The target is copper resistance protein C from Alteromonadales, and the sequence shown may be one domain of it.

Target sequence: MKTLIKFLTVISIAFSSAAFAHVHLEKSVPADNAMLMKAPEKLALAFSKEVRVVKITLKNKNGEKIKFGFKPTKEASTEFTWKLPKLTPANYVVDVTFLGKDGHKMKKSFGFMVH

Starting binder, a minibinder of 93 residues: DDEDEEEVRRIKRRVDRIWDYVVDELYDDDEEEDNEEQKKRAIKILKILYQLYKEIQKRPNGEVAEYVKELIKVLIVIVEDKLFELLEEEEDE

Structure prediction before any mutation:
């Protein structure tokens, strides 16, 4: 257990440091804090530079994860879109993990409400 | 040179196969697979990825070599996250 954690820490250090301030999520659909009268049909993200998106978690206010066929993106891009299943009225939180092309891992969260 | 170019392409083919395996087999929720087997496979894949990264670093920089390095870094993050998830399940015993 502890040896395995040390192994993972060493790998992470090898990729850490530096210029992460140069890449960020510029726009999302739904927008952060959006109050929507209809369930959104898609999740779209736009970034300031090319990234790969490696994880997205969509949860409602009860902590229930909503699956939508997400898979890590093999090709770097500034824009991504996924189809969503029909969402019920609720507050939702989206957690995104993405990598710059230099390998730096970044995370961003946003939320929206379906009325 | 031609030897370097062939080695970069060989490494790329291995990385592409690992990508397909990770995304299709390791990353997808598989309710049947044993937690211990998943951990063993994740560790094995990480060792391979680390070795491939060392190998590709010995080759001249180039568009294909940089692409391969990018994919290896992404794969390491994906597999590490999966491994952490599996280790947390073990901790909940």
């Amino acid at each position: 257990m502890k040896t395995l954690i040390k192994f993972l820490t060493v790998i992470s250090i090898a990729f850490s440091s530096a210029a992460f301030a140069h890449v960020h999520l510029e726009k999302s659909v739904p927008a952060d804090n959006a109050m929507l009268m209809k369930a959104p049909e898609k999740l779209a993200l736009a970034f300031s530079k090319e990234v790969r998106v490696v994880k997205i978690t969509l949860k409602n206010k009860n902590g229930e994860k909503i699956k939508f066929g997400f898979k890590p993106t093999k090709e770097a891009s500034t824009e991504f879109t996924w189809k969503l299943p029909k969402l019920t009225p609720a507050n939702y939180v989206v957690d995104v993990t993405f990598l710059g092309k230099d390998g730096h891992k970044m995370k961003k969260s946003f939320g929206f409400m379906v009325h | 040179d031609d030897e370097d170019e062939e080695e970069v392409r060989r490494i790329k083919r291995r990385v592409d196969r690992i990508w397909d395996y990770v995304v299709d087999e390791l990353y997808d929720d598989d309710e049947e697979e044993d937690n211990e087997e998943q951990k063993k496979r994740a560790i094995k894949i990480l060792k391979i990825l680390y070795q491939l990264y060392k190998e590709i670093q010995k080759r001249p920089n180039g568009e294909v070599a940089e692409y391969v390095k990018e994919l290896i870094k992404v794969l390491i993050v994906i597999v590490e996250d999966k491994l952490f998830e599996l280790l947390e399940e073990e901790e909940d015993e």

The structures and the binding effects described here are all computed, and however plausible they look, none has been measured.

The first candidate carries a single change to the starting binder, which serves as the first working design: D28->E, in the loop after helix 1. D28 has no steady contact with the target. The change is predicted to be neutral, and the working design stays as it is. E28 only grazes target K71. Elsewhere, binder D81 exchanges its salt bridge with target K105 for one with K55, and binder E85 also pairs with K55. Swapping one acid for another keeps the charge, which probably explains the small effect.

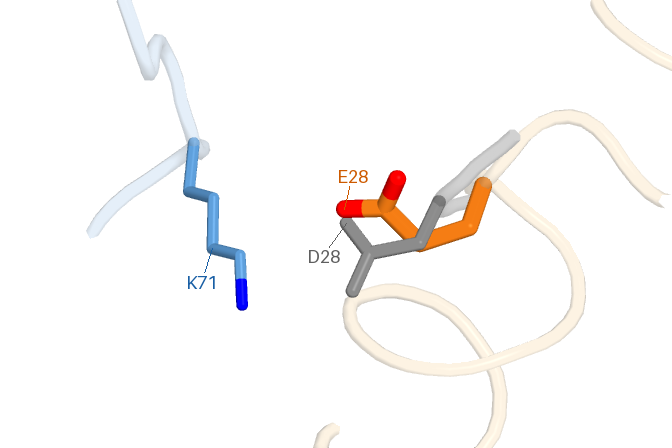
Close-up of D28->E beside target K71, with the old side chain in gray, the new one in orange and the target residue in blue. Dashes in these pictures mark polar contacts in a single prediction; some don't hold up in repeat predictions, and the text doesn't count them.

The next candidate combines L46->V in helix 2 with K73->F in helix 3. L46 makes only slight contact with target L8, while K73 packs against target F15. Predicted affinity is about the same, so neither change is kept. V46 has no steady contact. F73 still packs against F15 and adds D102 and G103, but binder Y67 loses its hydrogen bond to target E75 and its packing there. The gains and losses may offset each other, though the contacts do not prove it.

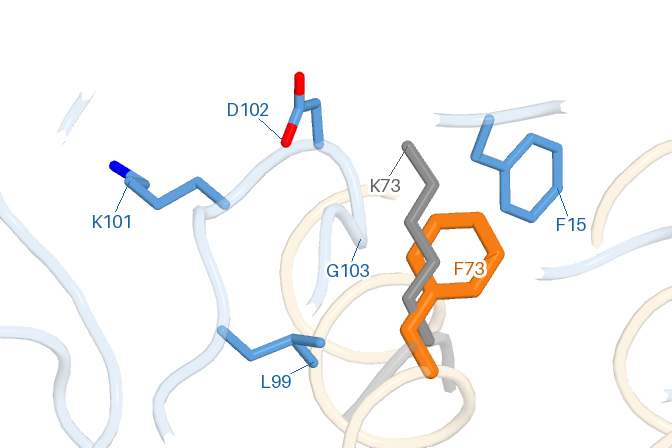
Close-up of K73->F, with target F15, L99, K101, D102 and G103.

V74->F, in helix 3, is tested alone. V74 packs against target R52 and L99, on the strands. This candidate is predicted to bind better, and F74 is carried forward into the working design. The new side chain keeps both contacts and adds V53, V54 and P72, while binder Y27 gains a hydrogen bond to the backbone of V54. A larger, aromatic side chain probably covers more of this largely nonpolar patch than valine can.

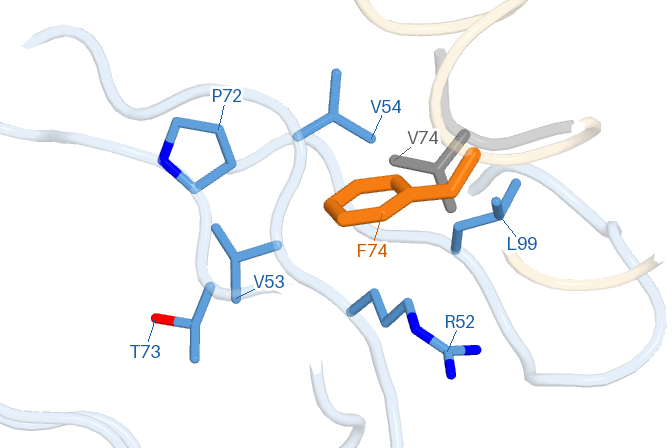
Close-up of V74->F, with target R52, V53, V54, P72, T73 and L99.

Two tyrosines change together in the following candidate: Y27->G in helix 1 and Y50->Q in helix 2. In the working design, Y27 hydrogen-bonds to the backbone of target V54 and packs against F70, K71 and P72; Y50 lightly touches I11 and I13. The pair is predicted to be neutral, and the working design is unchanged. G27 has no steady contact, Q50 keeps the light touches, and the salt bridge between binder D29 and target K67 disappears. The contacts do not explain why so much can be lost at so little predicted cost.

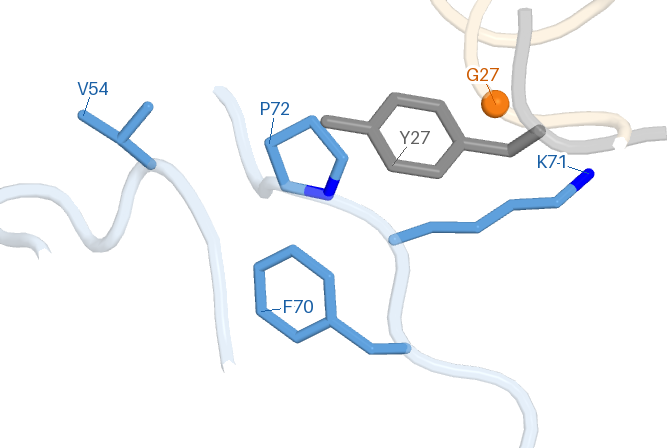
Close-up of Y27->G, with target V54, F70, K71 and P72.

I43->V in helix 2 is now paired with E70->M in helix 3. I43 has no steady contact in the working design, whereas E70 forms a salt bridge with target R52 and packs against K101. The candidate is predicted to impair binding and is set aside. V43 still touches nothing steadily, and M70 packs against G103 instead. Binder D29 loses its salt bridge with K67, and Y67 its packing on E75. Methionine cannot supply the negative charge that sat beside two basic residues, a likely contributor, although the pair was not separated.

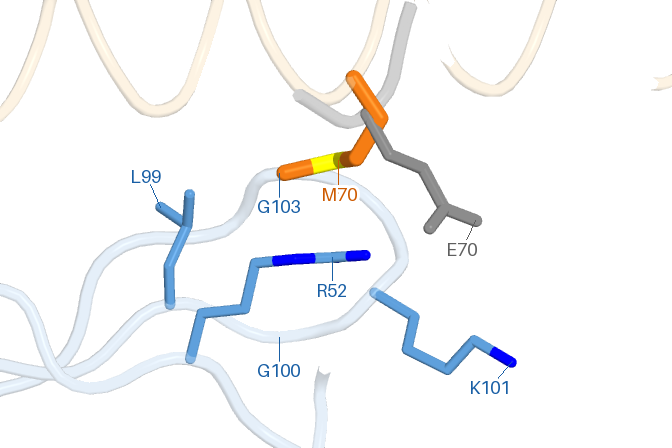
Close-up of E70->M, with target R52, L99, G100, K101 and G103.

Position 70 changes again, this time with L46->M in helix 2 and E70->A in helix 3. L46 has no steady contact here, and E70 has the same salt bridge with target R52 and packing on K101. Predicted affinity is lower, and both changes are dropped. M46 gains nothing steady, while A70 merely brushes R52. Alanine is small and uncharged, so the lost salt bridge is a reasonable suspect, with the caveat that L46->M came along with it.

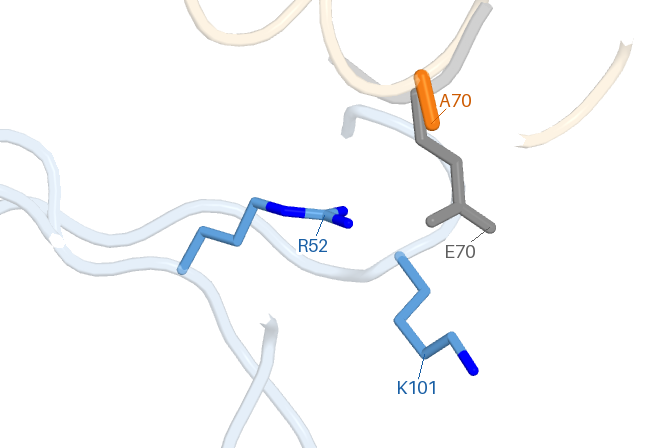
Close-up of E70->A, with target R52 and K101.

W19->E in helix 1 and I78->Y in helix 3 come next. W19 packs against target P72, T73 and K74, in a loop, and I78 also packs against P72. The pair is predicted to be strongly deleterious, so the working design keeps W19 and I78. The model gives no reliable placement of this variant on the target, so its new contacts cannot be read. Replacing a large aromatic with a charged residue probably removes nonpolar cover from P72, but the share owed to either change is unknown.

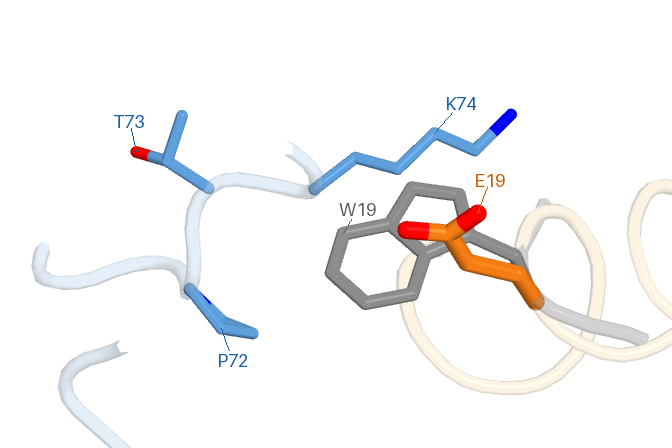
Close-up of W19->E, with the variant laid onto the earlier design's pose, near target P72, T73 and K74.

Another candidate joins Y27->F in helix 1 to F74->L in helix 3. Y27 hydrogen-bonds to the backbone of target V54 and packs against F70, K71 and P72; F74 packs against R52, V53, V54, P72 and L99. Together the changes are predicted to bind worse, and neither is adopted. F27 has no steady contact, and L74 retains only R52 and L99. Binder D24 does gain a salt bridge with K71, and binder L87 packs against I5. The smaller, nonaromatic leucine probably covers less of the strand patch, but the loss at position 27 may also matter.

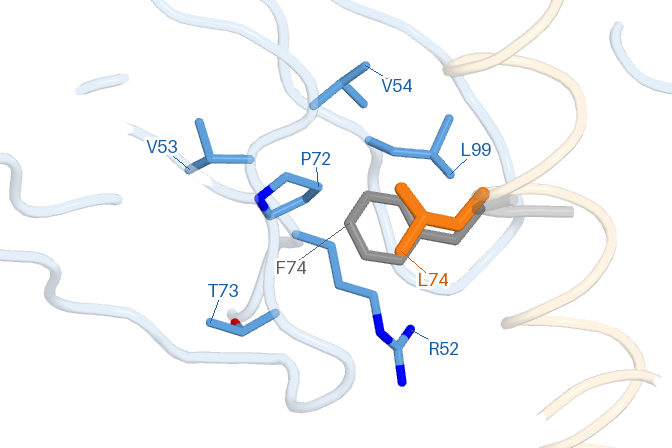
Close-up of F74->L, with target R52, V53, V54, P72, T73 and L99.

E70->R, in helix 3, is made on its own. E70 still pairs with target R52 and packs against K101. The candidate is predicted to impair binding, so E70 stays. R70 makes only light contact with R52 and K101, and binder Y67 loses both its hydrogen bond to E75 and its packing there, while the D29 salt bridge with K67 is also lost. In this design, placing a positive charge near two basic target residues is probably unfavorable.

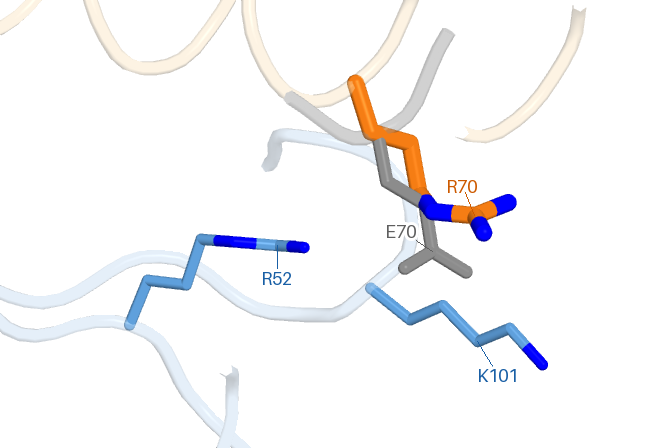
Close-up of E70->R, with target R52 and K101.

G62->T changes the loop between helices 2 and 3, where G62 has no steady target contact. Predicted affinity is essentially unchanged, and the glycine is retained. T62 does not reach the target either, which fits the lack of effect.

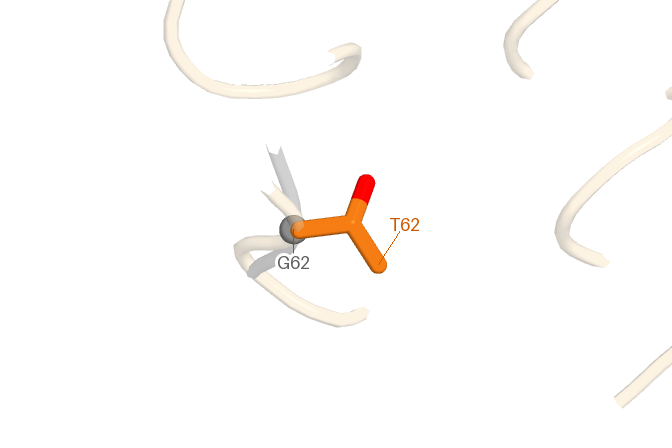
Close-up of G62->T, with no target residue close enough to be drawn.

In helix 3, E80->D shortens an acidic side chain that only grazes target I11. The change is predicted to be neutral and is not carried forward. D80 lightly touches L8, T9 and S12, and binder V23 loses its packing on K71. The charge is the same and the contacts at this position are weak before and after, so a small effect is unsurprising.

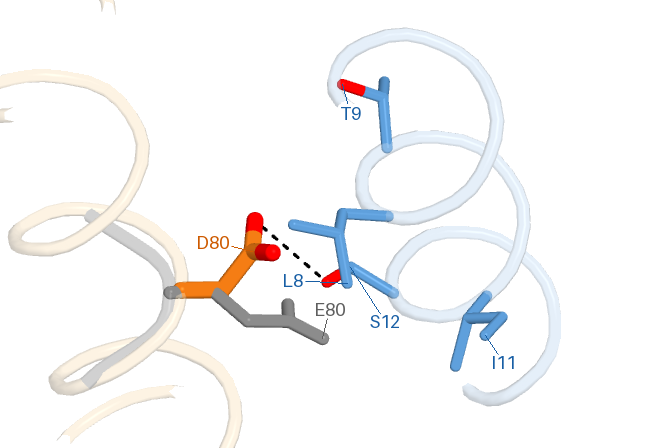
Close-up of E80->D, with target L8, T9, I11 and S12.

W19->M, in helix 1, is a single change to the tryptophan that packs against target P72, T73 and K74. It is predicted to bind worse, and W19 remains. M19 packs only against K74. Nearby, binder V23 packs on P72, F74 on T73, and D24 pairs with K71, but Y27 loses its hydrogen bond to the V54 backbone and Y67 its packing on E75. Methionine is nonpolar but not aromatic, and probably replaces too little of tryptophan's broad surface.

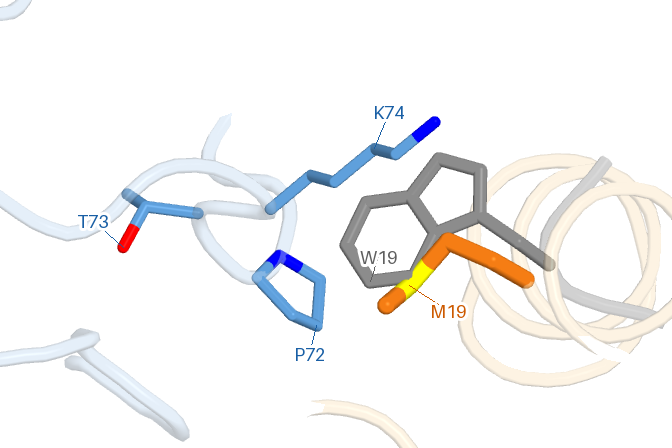
Close-up of W19->M, with target P72, T73 and K74.

V23->L in helix 1 is combined with E70->K in helix 3. V23 packs against target K71, and E70 holds its salt bridge with R52 and its packing on K101. The candidate is predicted to be deleterious, and the working design is kept. L23 packs on P72 rather than K71, K70 only skims R52 and K101, and D29 loses its partner K67. Reversing the charge at position 70 is a plausible cause, though the V23 change cannot be excluded.

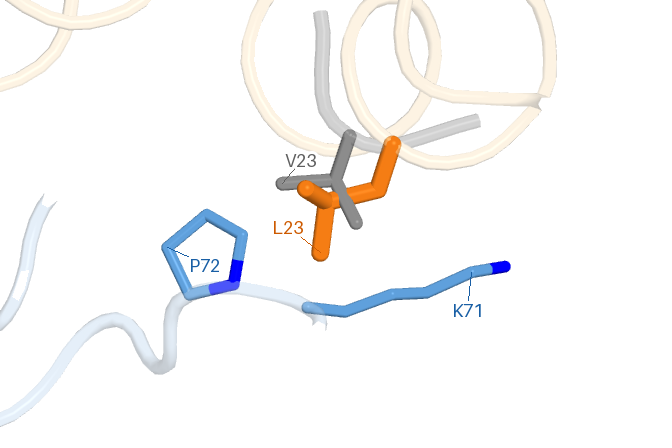
Close-up of V23->L, with target K71 and P72.

L71->I and F74->H are neighbors in helix 3. L71 packs against target K74, and F74 against R52, V53, V54, P72 and L99. Predicted affinity is lower, and both original residues stay. I71 keeps its contact with K74. H74 packs on R52, V54 and L99 and hydrogen-bonds to the backbone of T73, but it gives up V53 and P72. Histidine is aromatic yet smaller and more polar than phenylalanine, so it probably suits the nonpolar part of this patch less well; the joint test leaves that unproven.

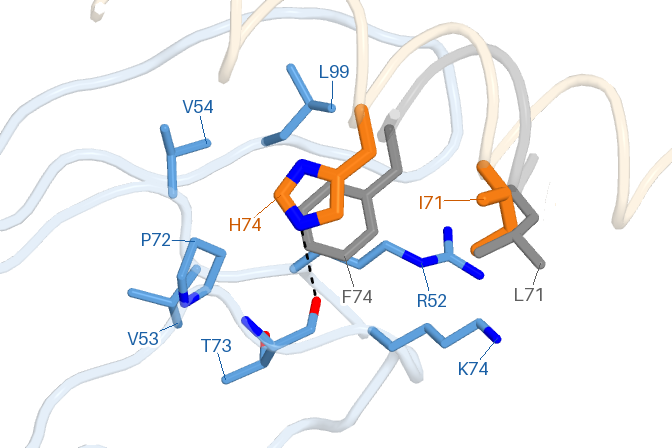
Close-up of F74->H and L71->I, with target R52, V53, V54, P72, T73, K74 and L99.

W19->Y in helix 1 and I78->V in helix 3 form the next pair. W19 packs against target P72, T73 and K74; I78 packs against P72. Together they are predicted to improve binding, and both Y19 and V78 enter the working design. Y19 hydrogen-bonds to the backbone of P72 and packs on K74, while V78 packs on V54 as well as P72. F74 also gains T73, although Y27 loses its hydrogen bond to the V54 backbone. Tyrosine remains aromatic and adds a polar group, which may help here, but the benefit cannot be assigned to one change.

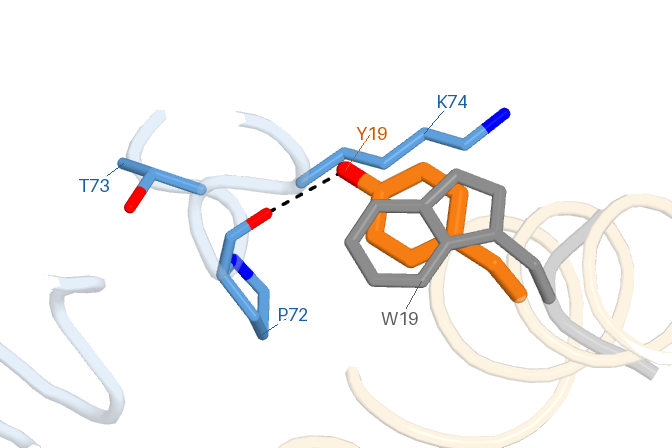
Close-up of W19->Y, with target P72, T73 and K74.

On this updated design, Y19->D in helix 1 is joined by Y67->W in helix 3. Y19 has its hydrogen bond to the backbone of target P72 and its packing on K74; Y67 hydrogen-bonds to E75 and packs on it. The candidate is predicted to be much worse, and both tyrosines are retained. Its placement on the target is too uncertain for new contacts to be described. Aspartate lacks the aromatic surface of tyrosine, a likely handicap, but the separate effect of Y67->W is unknown.

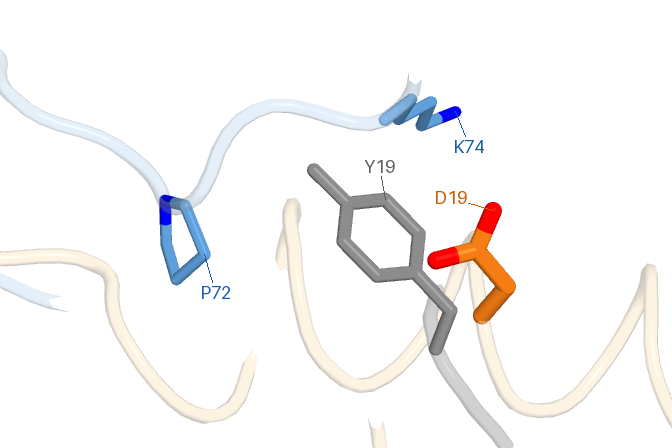
Close-up of Y19->D, with target P72 and K74.

N35->L lies in helix 2, where N35 has no steady contact with the target. The change is predicted to be neutral, and N35 is kept. L35 makes no steady contact either, consistent with a position away from the interface.

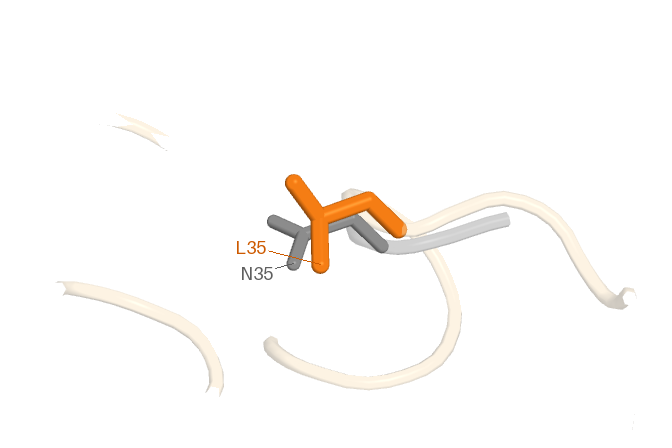
Close-up of N35->L, with no target residue close enough to be drawn.

E70->R returns as a single change, now in the design with Y19 and V78. E70 again pairs with target R52 and packs on K101. This time predicted affinity is about the same, and E70 is retained. R70 still packs on K101 despite the like charge, but the salt bridge with R52 is gone. The retained packing may offset some of the lost charge pairing; the contacts do not settle why the same swap costs more in the earlier design.

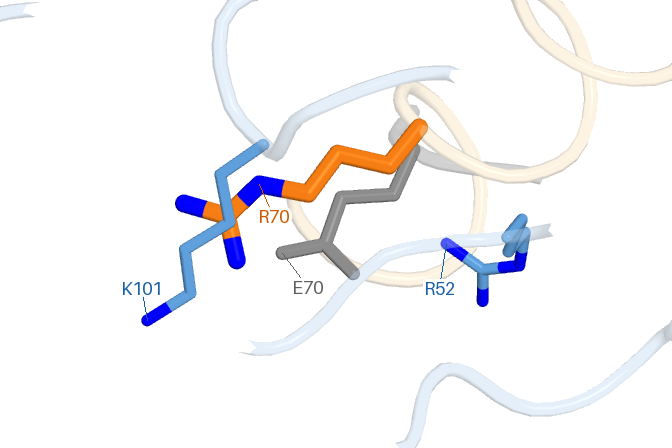
Close-up of E70->R, with target R52 and K101.

The best design overall carries W19->Y, V74->F and I78->V, and is predicted to bind better than the starting binder.

Final binder: DDEDEEEVRRIKRRVDRIYDYVVDELYDDDEEEDNEEQKKRAIKILKILYQLYKEIQKRPNGEVAEYVKELIKFLIVVVEDKLFELLEEEEDE

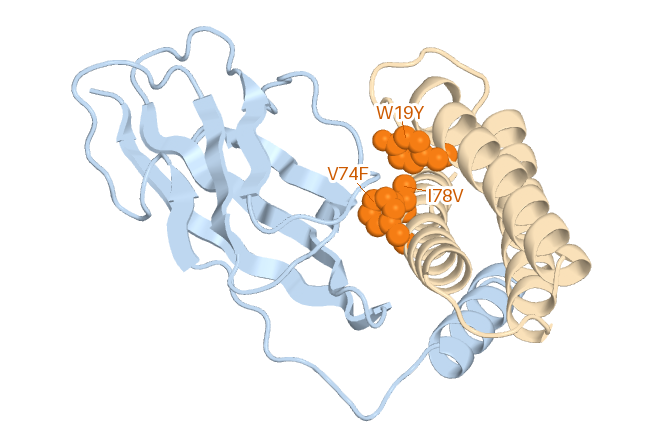
The whole final complex, with the target in pale blue, the binder in pale orange and the side chains that differ from the start shown as orange spheres.

The predictions favor a binder that covers the target's strand residues R52, V53, V54 and L99, together with loop residue P72, using a large aromatic at position 74. Phenylalanine is the best choice seen there: it improves on valine when tested alone, while leucine and histidine appear only in weaker pairs. Position 19, facing P72 and K74, also favors an aromatic. Methionine alone is predicted to be worse than tryptophan, and both candidates with an acid there fare very badly, though each carries a second change. Tyrosine at 19 and valine at 78 are best treated as a favorable pair.

Near R52 and K101, glutamate at position 70 is the safer choice. Methionine, alanine and lysine appear there only in weaker pairs, and arginine alone is harmful in one design but neutral in another, so the preference for an acid depends on its surroundings. Position 27 is less clear: glycine is tolerated alongside Y50->Q, so its tyrosine contacts may not be essential. Changes at positions 35 and 62, which do not touch the target, have little predicted effect. What to avoid, then, is an acid at position 19, a smaller or more polar replacement for F74, and the casual loss of negative charge at position 70.